Client: A phenylalanine sits at the tip of my target's chain, beside a run of methionines. The target is a YbaB/EbfC family nucleoid-associated protein from Aquimarina.

Target sequence: MFGDMMGMMNKLKESQEKVAQTKERLHTVLIDEQSSDGLLKVTLTANRTIKRIEVADELMEDKEQLEDYLILTLNKAIAKATSINEAELAAAAKDGLPNIPGMDKFM

Starting minibinder: MSKEEKKKRAKELYEKIMKLFEELRELLKELGKGDSEDSKELAYLSKEFKEEYEKVRKEGVPDLDAFIFFEKLMIEALKEEIEKLKSQ

Folding the sequences together gives this model.
């Protein structure tokens, strides 16, 4: 009687497992960003943990310039990590959904 | 829709699904099928769905739209089964 719903439930559970697996993987995915001139380089995980900051000697000469570079480059890196994080998790969640013709128009 | 609006929508659909599960359970009971394999499958489905919703509520999901889509599919499937039983 409920075979289709049993199948849908199994797909939901698979989707949630894939999301959990993706969450674990994203802790290890590294994103590199840098200032336009390359003087500041940062590395984050896709979960937005900062792993490395590399500052060129030229930036060490002007505290306010370094602070401006940090704000700009870190915010750029966080935006990139956030985009990757959200796309990967959304894709993992949708990978387990039933593929029924025409159902995408209900979303 | 904001994330908060999507969470509210998911809860509304969850509550509707749980009502449909109960309606279907009552129909099976009225048809003398309270101890049938269909009733056991329904109880399993209801329990599993409740557990998956609790994961969404406690841990969140990265895509509430996908979960809401699943809930809409469940509602249509449950309504279809109820109509089948009423036509017997």
């Amino acid at each position: 009687m409920f075979g289709d719903m049993m199948g849908m439930m199994n797909k939901l559970k698979e989707s949630q497992e894939k999301v959990a697996q993706t969450k674990e993987r994203l802790h290890t995915v590294l994103i590199d960003e840098q200032s336009s001139d390359g003087l500041l380089k940062v590395t984050l995980t896709a979960n937005r943990t900062i792993k490395r900051i590399e500052v060129a000697d030229e930036l060490m000469e002007d505290k306010e310039q370094l602070e401006d570079y940090l704000i700009l480059t870190l915010n750029k890196a966080i935006a990139k990590a956030t985009s990757i994080n959200e796309a990967e998790l959304a894709a993992a969640a949708k990978d387990g959904l039933p593929n029924i013709p025409g159902m995408d128009k209900f979303m | 829709m904001s994330k908060e609006e999507k969470k509210k929508r998911a809860k509304e659909l969850y509550e509707k699904i749980m009502k449909l599960f109960e309606e279907l359970r009552e129909l099976l009971k009225e048809l003398g099928k309270g101890d049938s394999e269909d009733s056991k499958e329904l109880a399993y489905l209801s329990k599993e769905f409740k557990e998956e919703y609790e994961k969404v509520r406690k841990e969140g999901v990265p895509d509430l739209d996908a979960f809401i889509f699943f809930e809409k599919l469940m509602i249509e499937a449950l309504k279809e089964e109820i109509e089948k039983l009423k036509s017997q």

Consultant: That is target F2, on a loop leading into the helix bearing M5, M6, M8, M9, L12 and K13. Your binder meets this oily stretch mainly with its second and third helices. Every structure and binding outcome here is computed, not measured. Edited positions are always the binder's, and the best design so far is the baseline.

Client: Take E to R at position 41, F to H at 49 and E to L at 81. Both glutamates touch target F2, E81 also M1, and F49 touches target M9. Does predicted binding weaken or strengthen?

Consultant: It weakens, so the starting design stays. No reliable pose emerges. Losing oily cover for target M9 may contribute, but the edits cannot be separated.

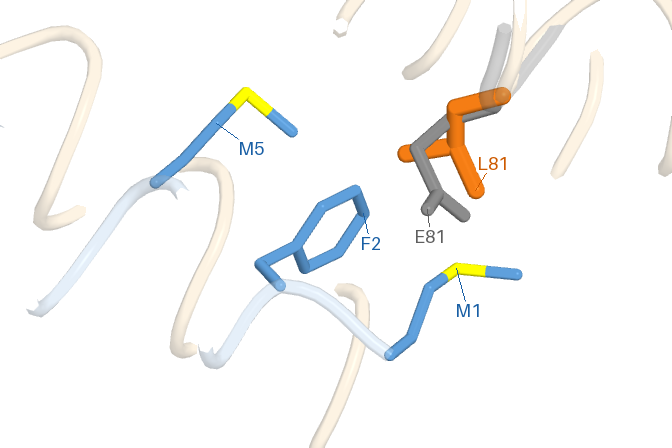
E to L at position 81, overlaid on the earlier pose, with the old side chain gray, the new orange and target M1, F2 and M5 blue. The close-ups each come from a single predicted structure, whose polar contacts are dashed; a bond that most other predictions lack is treated as absent in the text.

Client: Now E to Q at position 48, D to V at 63 and L to R at 73. E48 touches target M9 and forms a salt bridge with K13, D63 grazes target A93, and L73 meets target M8. Is this likely to be harmful?

Consultant: No, the predicted benefit is large, and all three edits enter the baseline. Q48 keeps target M9 and hydrogen-bonds to K13, V63 sits against target V19 and A93, and R73 reaches target I100. Binder E59 also pairs with target K23. Valine plausibly suits its nonpolar neighbors better than aspartate, though the credit is shared.

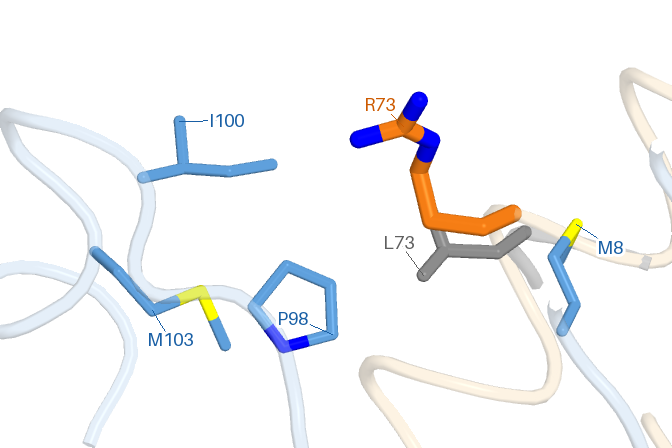
L to R at position 73, with target M8, P98, I100 and M103.

Client: Classify the expected effect of E to W at position 41, L to F at 42 and K to R at 55. E41 hydrogen-bonds to target F2's backbone, L42 touches F2, and K55 touches target Q16.

Consultant: Affinity-reducing, in the prediction. The new rings reach target F2, M5 and M6, while R55 hardly meets Q16. Binder L24, L45 and E81 lose F2, so the added bulk may displace existing packing.

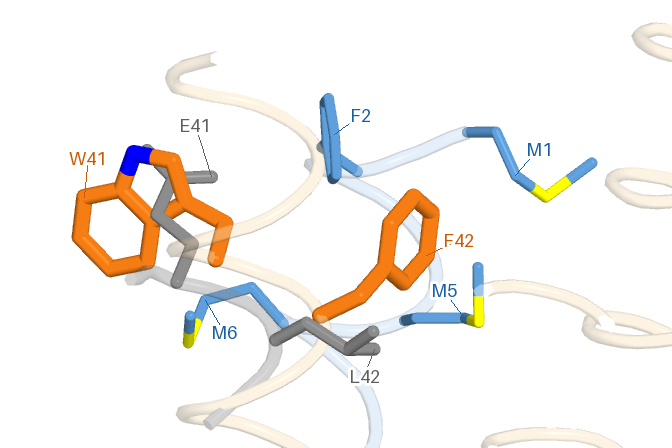
E to W at position 41 and L to F at 42, with target M1, F2, M5 and M6.

Client: Is D to T at position 65 harmful or helpful? D65 just brushes target M107.

Consultant: Neither; it is predicted to be roughly neutral and is not kept. T65 rests against target F106 and M107, but contact at the chain's end apparently adds little.

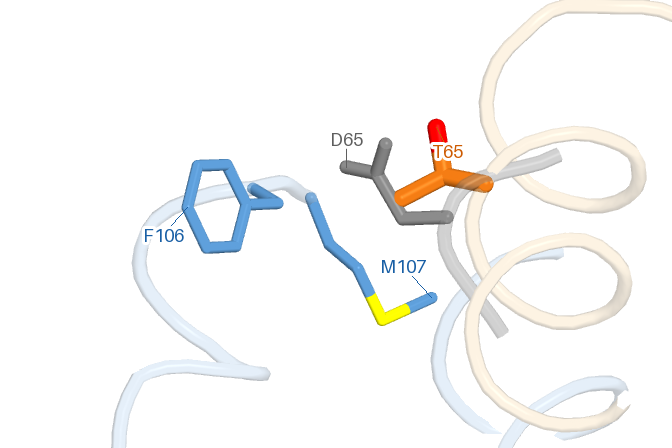
D to T at position 65, with target F106 and M107.

Client: Consider L to F at position 42, L to K at 45 and F to L at 70. L42 touches target F2; L45 touches target F2, M5, M6 and M9; F70 touches target M8, M9, L12 and L97. Tighter or looser than the baseline?

Consultant: Predicted to be far looser, without a dependable pose. A charge among methionines and a smaller side chain in the middle of the interface are both plausible causes.

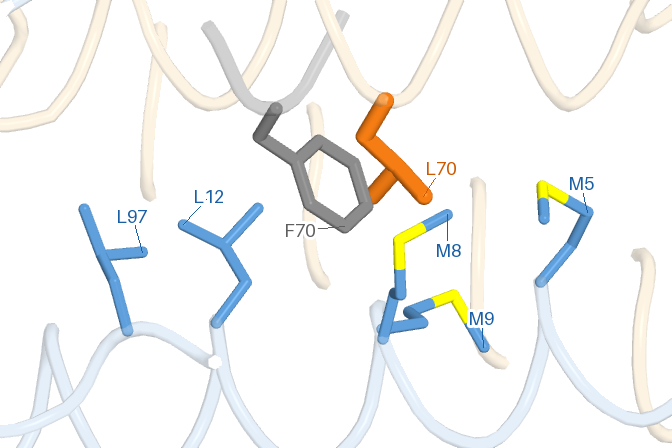
F to L at position 70, with target M5, M8, M9, L12 and L97.

Client: Do F to E at position 49, F to Y at 69 and E to D at 81 bring stronger binding? The old residues touch, respectively, target M9, target I100 and M103, and target F2.

Consultant: No, predicted binding weakens sharply, and the pose is uncertain. Both polar replacements of F49 accompany a lost pose, though both come with edits at 81.

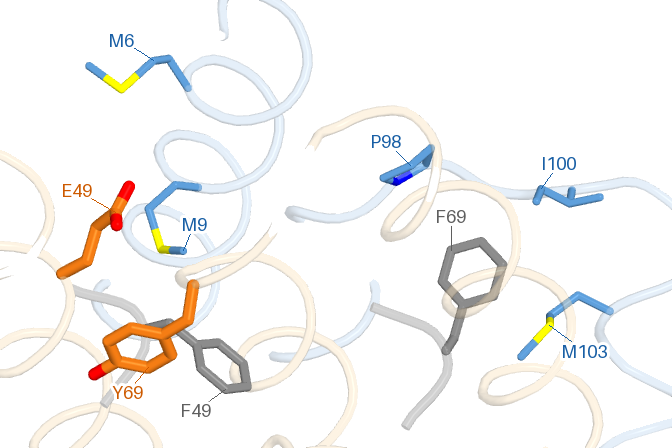
F to Y at position 69 and F to E at 49, overlaid on the earlier pose, with target M9, I100 and M103.

Client: Take P to R at position 62, F to V at 67 and A to M at 77. P62 touches target E86 and L89, F67 target L12, and A77 target M5. Does the association weaken or strengthen?

Consultant: It is predicted to weaken greatly. R62 gains a salt bridge to target E86, and M77 reaches target D4, M5 and M8, but V67 loses L12. Binder V63 and R73 also let go of target V19 and I100. The new contacts seemingly cannot repay the disturbed packing.

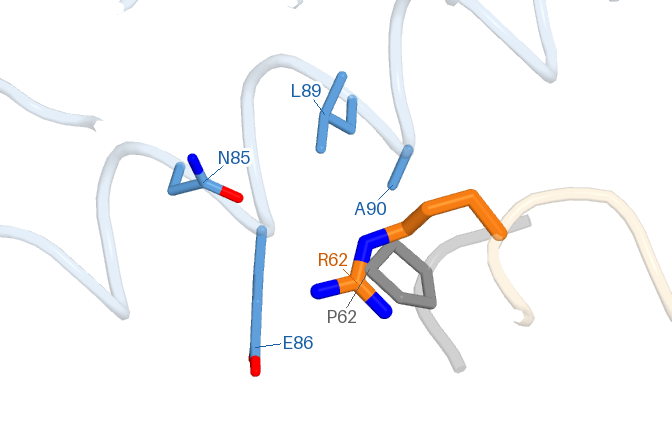
P to R at position 62, with target E86, L89 and A90.

Client: Is F to L at position 69 likely to be harmful? F69 lies against target I100 and M103.

Consultant: No, likely beneficial, and it joins the baseline. L69 touches target L97 and F106 instead, and binder K72 gains F106. In this model, binder R73 leaves target I100 for M8, G102, M103 and F106, and hydrogen-bonds to P101's backbone. Leucine may let the target's tail settle closer than a ring allows.

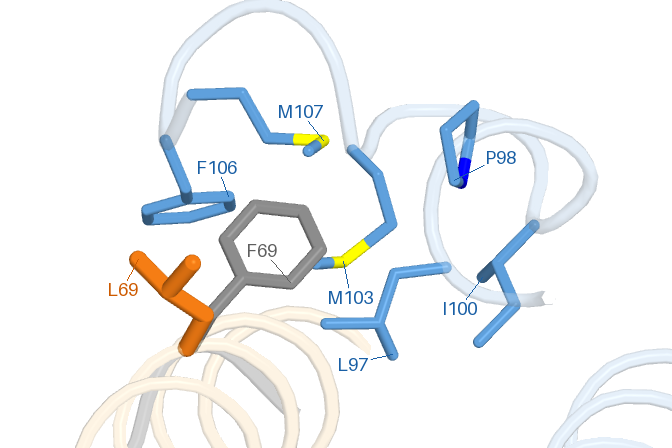
F to L at position 69, with target L97, I100, M103 and F106.

Client: Classify E to F at position 41, L to Q at 45 and E to D at 52. E41 hydrogen-bonds to target F2's backbone and, like L45, touches F2 and M6. L45 also meets target M5, and E52 target L12 and K13.

Consultant: Neutral for predicted affinity, so the baseline stands. F41 covers target F2 and M6, Q45 only skims M9, and D52 keeps just L12. Binder F21, D38 and F49 gain contacts, perhaps offsetting the losses.

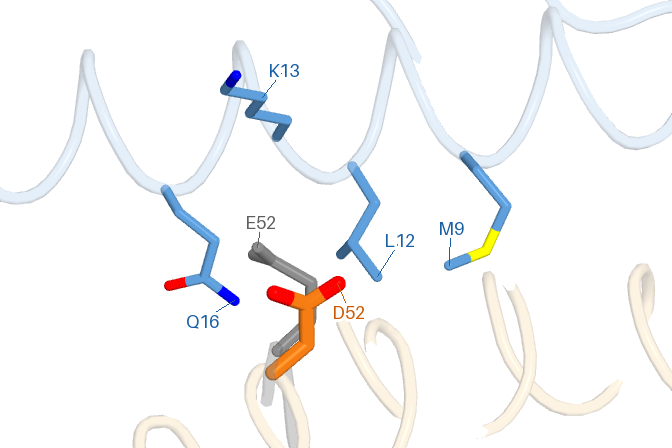
E to D at position 52, with target M9, L12, K13 and Q16.

Client: Are E to Q at position 52, R to L at 73 and E to G at 81 harmful or helpful? E52 touches target L12 and K13, R73 target M8 and the tail, and E81 target F2.

Consultant: Harmful, by prediction. Q52 keeps both partners, but L73 retains only target M103, and G81 merely grazes target M1. Losing the tail's backbone hydrogen bond and some cover for F2 could explain it.

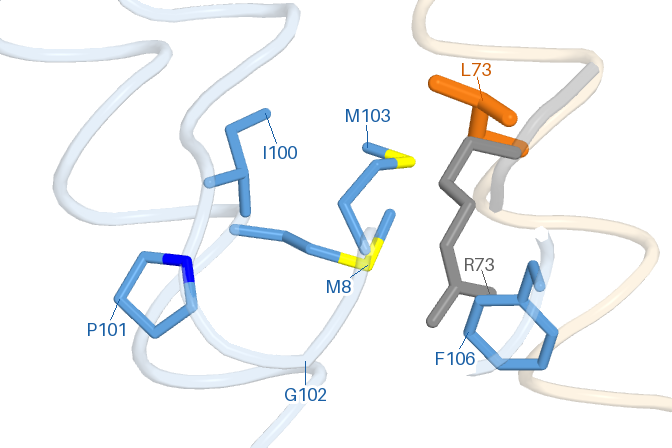
R to L at position 73, with target M8, P101, M103 and F106.

Client: Consider L to F at position 42, E to D at 52 and E to D at 76. L42 touches target F2, E52 target L12 and K13, and E76 touches target F106 and forms a salt bridge with K105. Tighter or looser?

Consultant: Much looser, as modelled. F42 adds target M5, but binder L24 and L28 lose F2. D52 drops target K13, and the shorter D76 loses the salt bridge. Since D52 also appears in a neutral variant, I suspect the other two more.

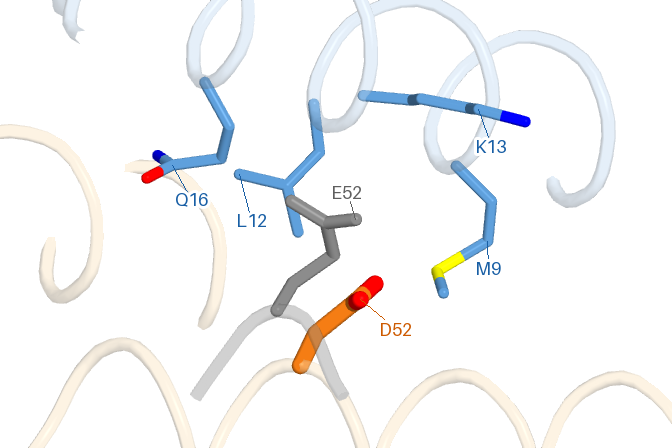
E to D at position 52, with target L12, K13 and Q16.

Client: Does A to Q at position 77 bring stronger binding? A77 touches target M5 and M8.

Consultant: No, predicted binding weakens. Q77 keeps both methionines, but binder E41 loses target M6 and its hydrogen bond to F2. A larger side chain here may nudge the target's helix aside.

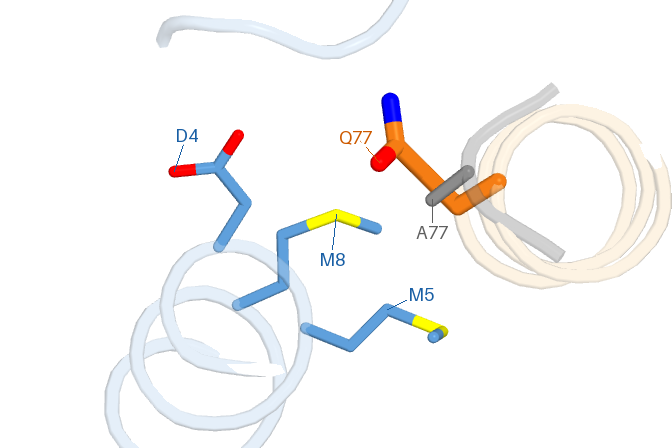
A to Q at position 77, with target D4, M5 and M8.

Client: Take E to T at position 52, A to W at 77 and E to Y at 81. The old residues touch, respectively, target L12 and K13, target M5 and M8, and target F2. Weaker or stronger?

Consultant: Far weaker in the prediction, with no trustworthy pose. Tryptophan crowding position 77 would fit the glutamine result, but it is not tested alone.

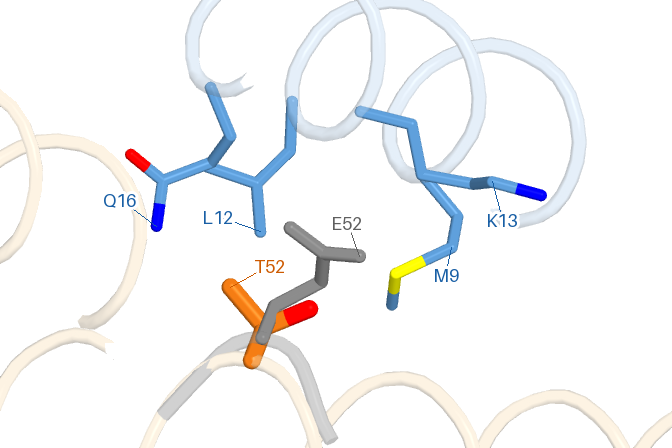
E to T at position 52, overlaid on the earlier pose, with target L12, K13 and Q16.

Client: Is V to N at position 56 likely to be harmful? V56 scarcely reaches target Q16.

Consultant: No, likely neutral, and it is not adopted. N56 hydrogen-bonds to target Q16, but such a bond may simply replace one with water.

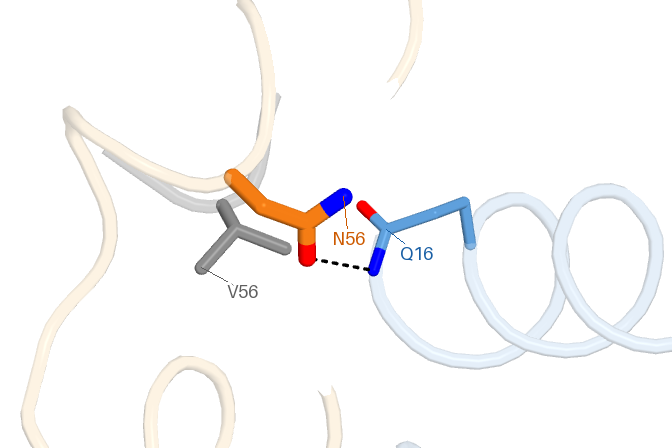
V to N at position 56, with target Q16.

Client: How would you classify M to D at position 74? M74 nestles against target M5 and M8.

Consultant: Strongly affinity-reducing, as computed. D74 keeps only target M5. Burying a carboxylate among methionines probably strips away its water without supplying a partner for the charge.

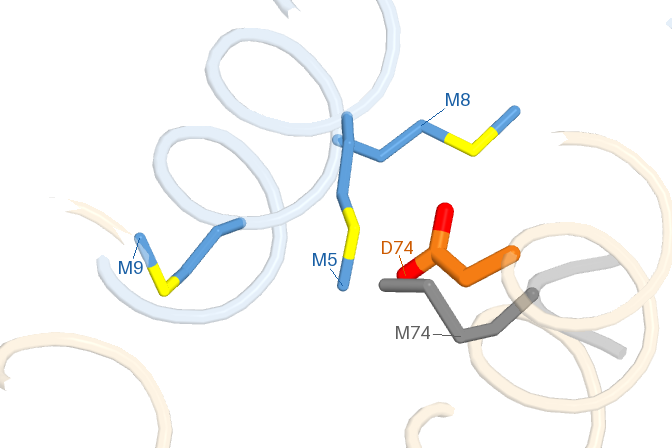
M to D at position 74, with target M5, M8 and M9.

Client: Are L to F at position 28, R to Y at 73 and L to E at 85 harmful or helpful? L28 touches target F2, R73 target M8 and the tail, and L85 target M1.

Consultant: Very harmful, the prediction says. F28 touches target M1 and F2, and E85 keeps M1. Y73 lies against target M5 and M8, abandoning the tail, which may be part of the cost.

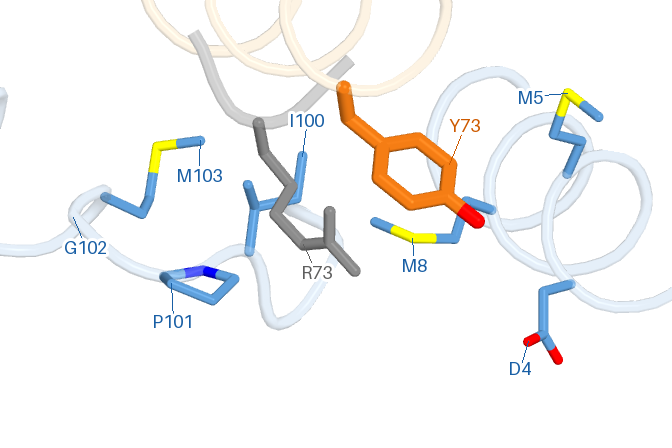
R to Y at position 73, with target M5, M8, P101 and M103.

Client: Consider Q to E at position 48, L to F at 69 and R to L at 73. Q48 touches target M9 and hydrogen-bonds to K13, L69 touches target L97 and F106, and R73 holds target M8 and the tail. Tighter or looser?

Consultant: Predicted to be far looser. E48 regains its salt bridge and F69 meets target M103 and F106, but L73 only brushes M8 and I100. Binder E76 also loses target K105. V63 is the only edit left from the start, so it apparently cannot sustain the gains alone.

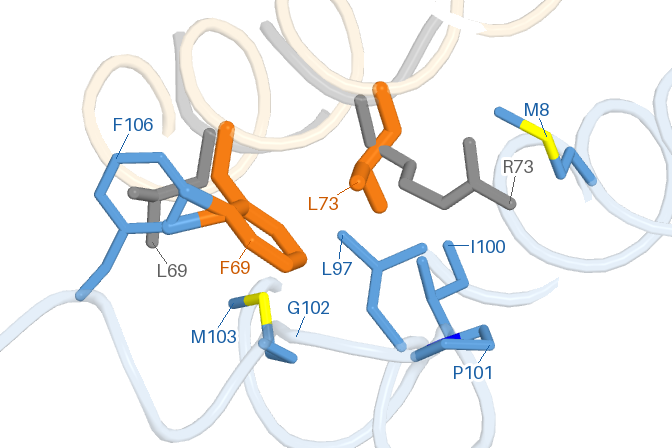
R to L at position 73 and L to F at 69, with target M8, L97, I100, M103 and F106.

Client: Does L to V at position 69 bring stronger binding? L69 touches target L97 and F106.

Consultant: No, expected binding weakens. V69 touches target M103 instead, and binder F70 loses target I100. Valine may be too short to span L97 and F106, while phenylalanine seems too bulky.

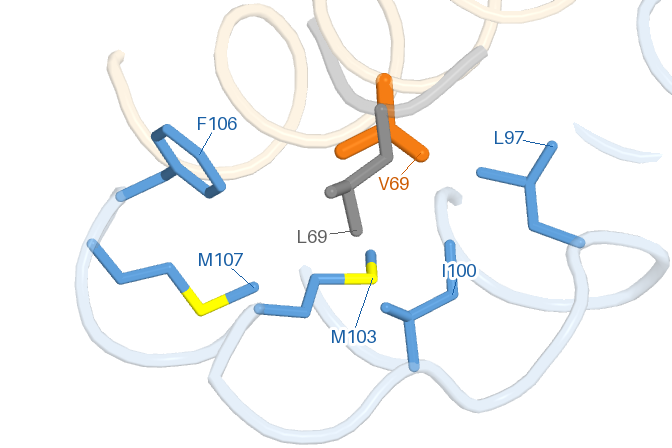
L to V at position 69, with target L97, M103 and F106.

Client: Take K to M at position 3, L to Y at 28 and A to V at 77. K3 has no lasting target contact, L28 touches target F2, and A77 target M5 and M8. Weaker or stronger?

Consultant: Much weaker, as predicted. Binder M3 stays clear of the target, Y28 hardly reaches F2, and V77 trades target M8 for F2. Crowding at 28 or 77 may be responsible.

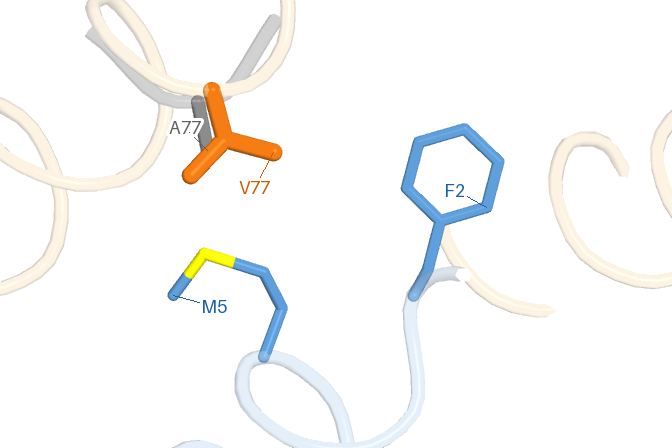
A to V at position 77, with the old binder overlaid on the new pose, beside target F2 and M5.

Client: Which design comes out best?

Consultant: The one with E to Q at position 48, D to V at 63, F to L at 69 and L to R at 73. Its interface is confidently modelled and predicted to be far better than the starting one, though real binding is unknown.

Final sequence: MSKEEKKKRAKELYEKIMKLFEELRELLKELGKGDSEDSKELAYLSKQFKEEYEKVRKEGVPVLDAFILFEKRMIEALKEEIEKLKSQ

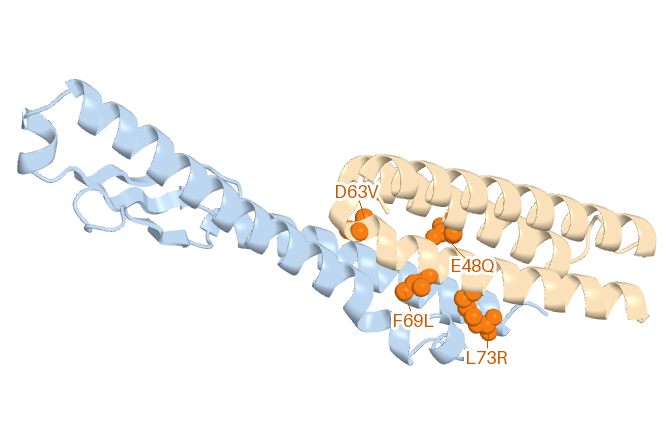
The whole final complex, target pale blue and binder pale orange, with side chains that differ from the start as orange spheres.

Client: What does this target want from a binder?

Consultant: The predictions favor an oily, closely fitted face. Binder L24, L28 and L42 surround target F2, while F49, F67, F70, M74 and a small A77 line the methionine-rich helix. For the target's tail, they favor leucine at 69, a long hydrogen-bond donor such as arginine at 73, and glutamate at 76 to reach target K105. Binder Q48 faces target K13, and V63 fits between target V19 and A93.

Single edits argue against aspartate at 74, glutamine at 77, and valine or phenylalanine at 69. Combined edits suggest, less firmly, avoiding rings at 28 and 42, polar residues at 49, lysine at 45 and any extra bulk at 77. Added contacts at the rim, at 56 or 65, bring no predicted gain.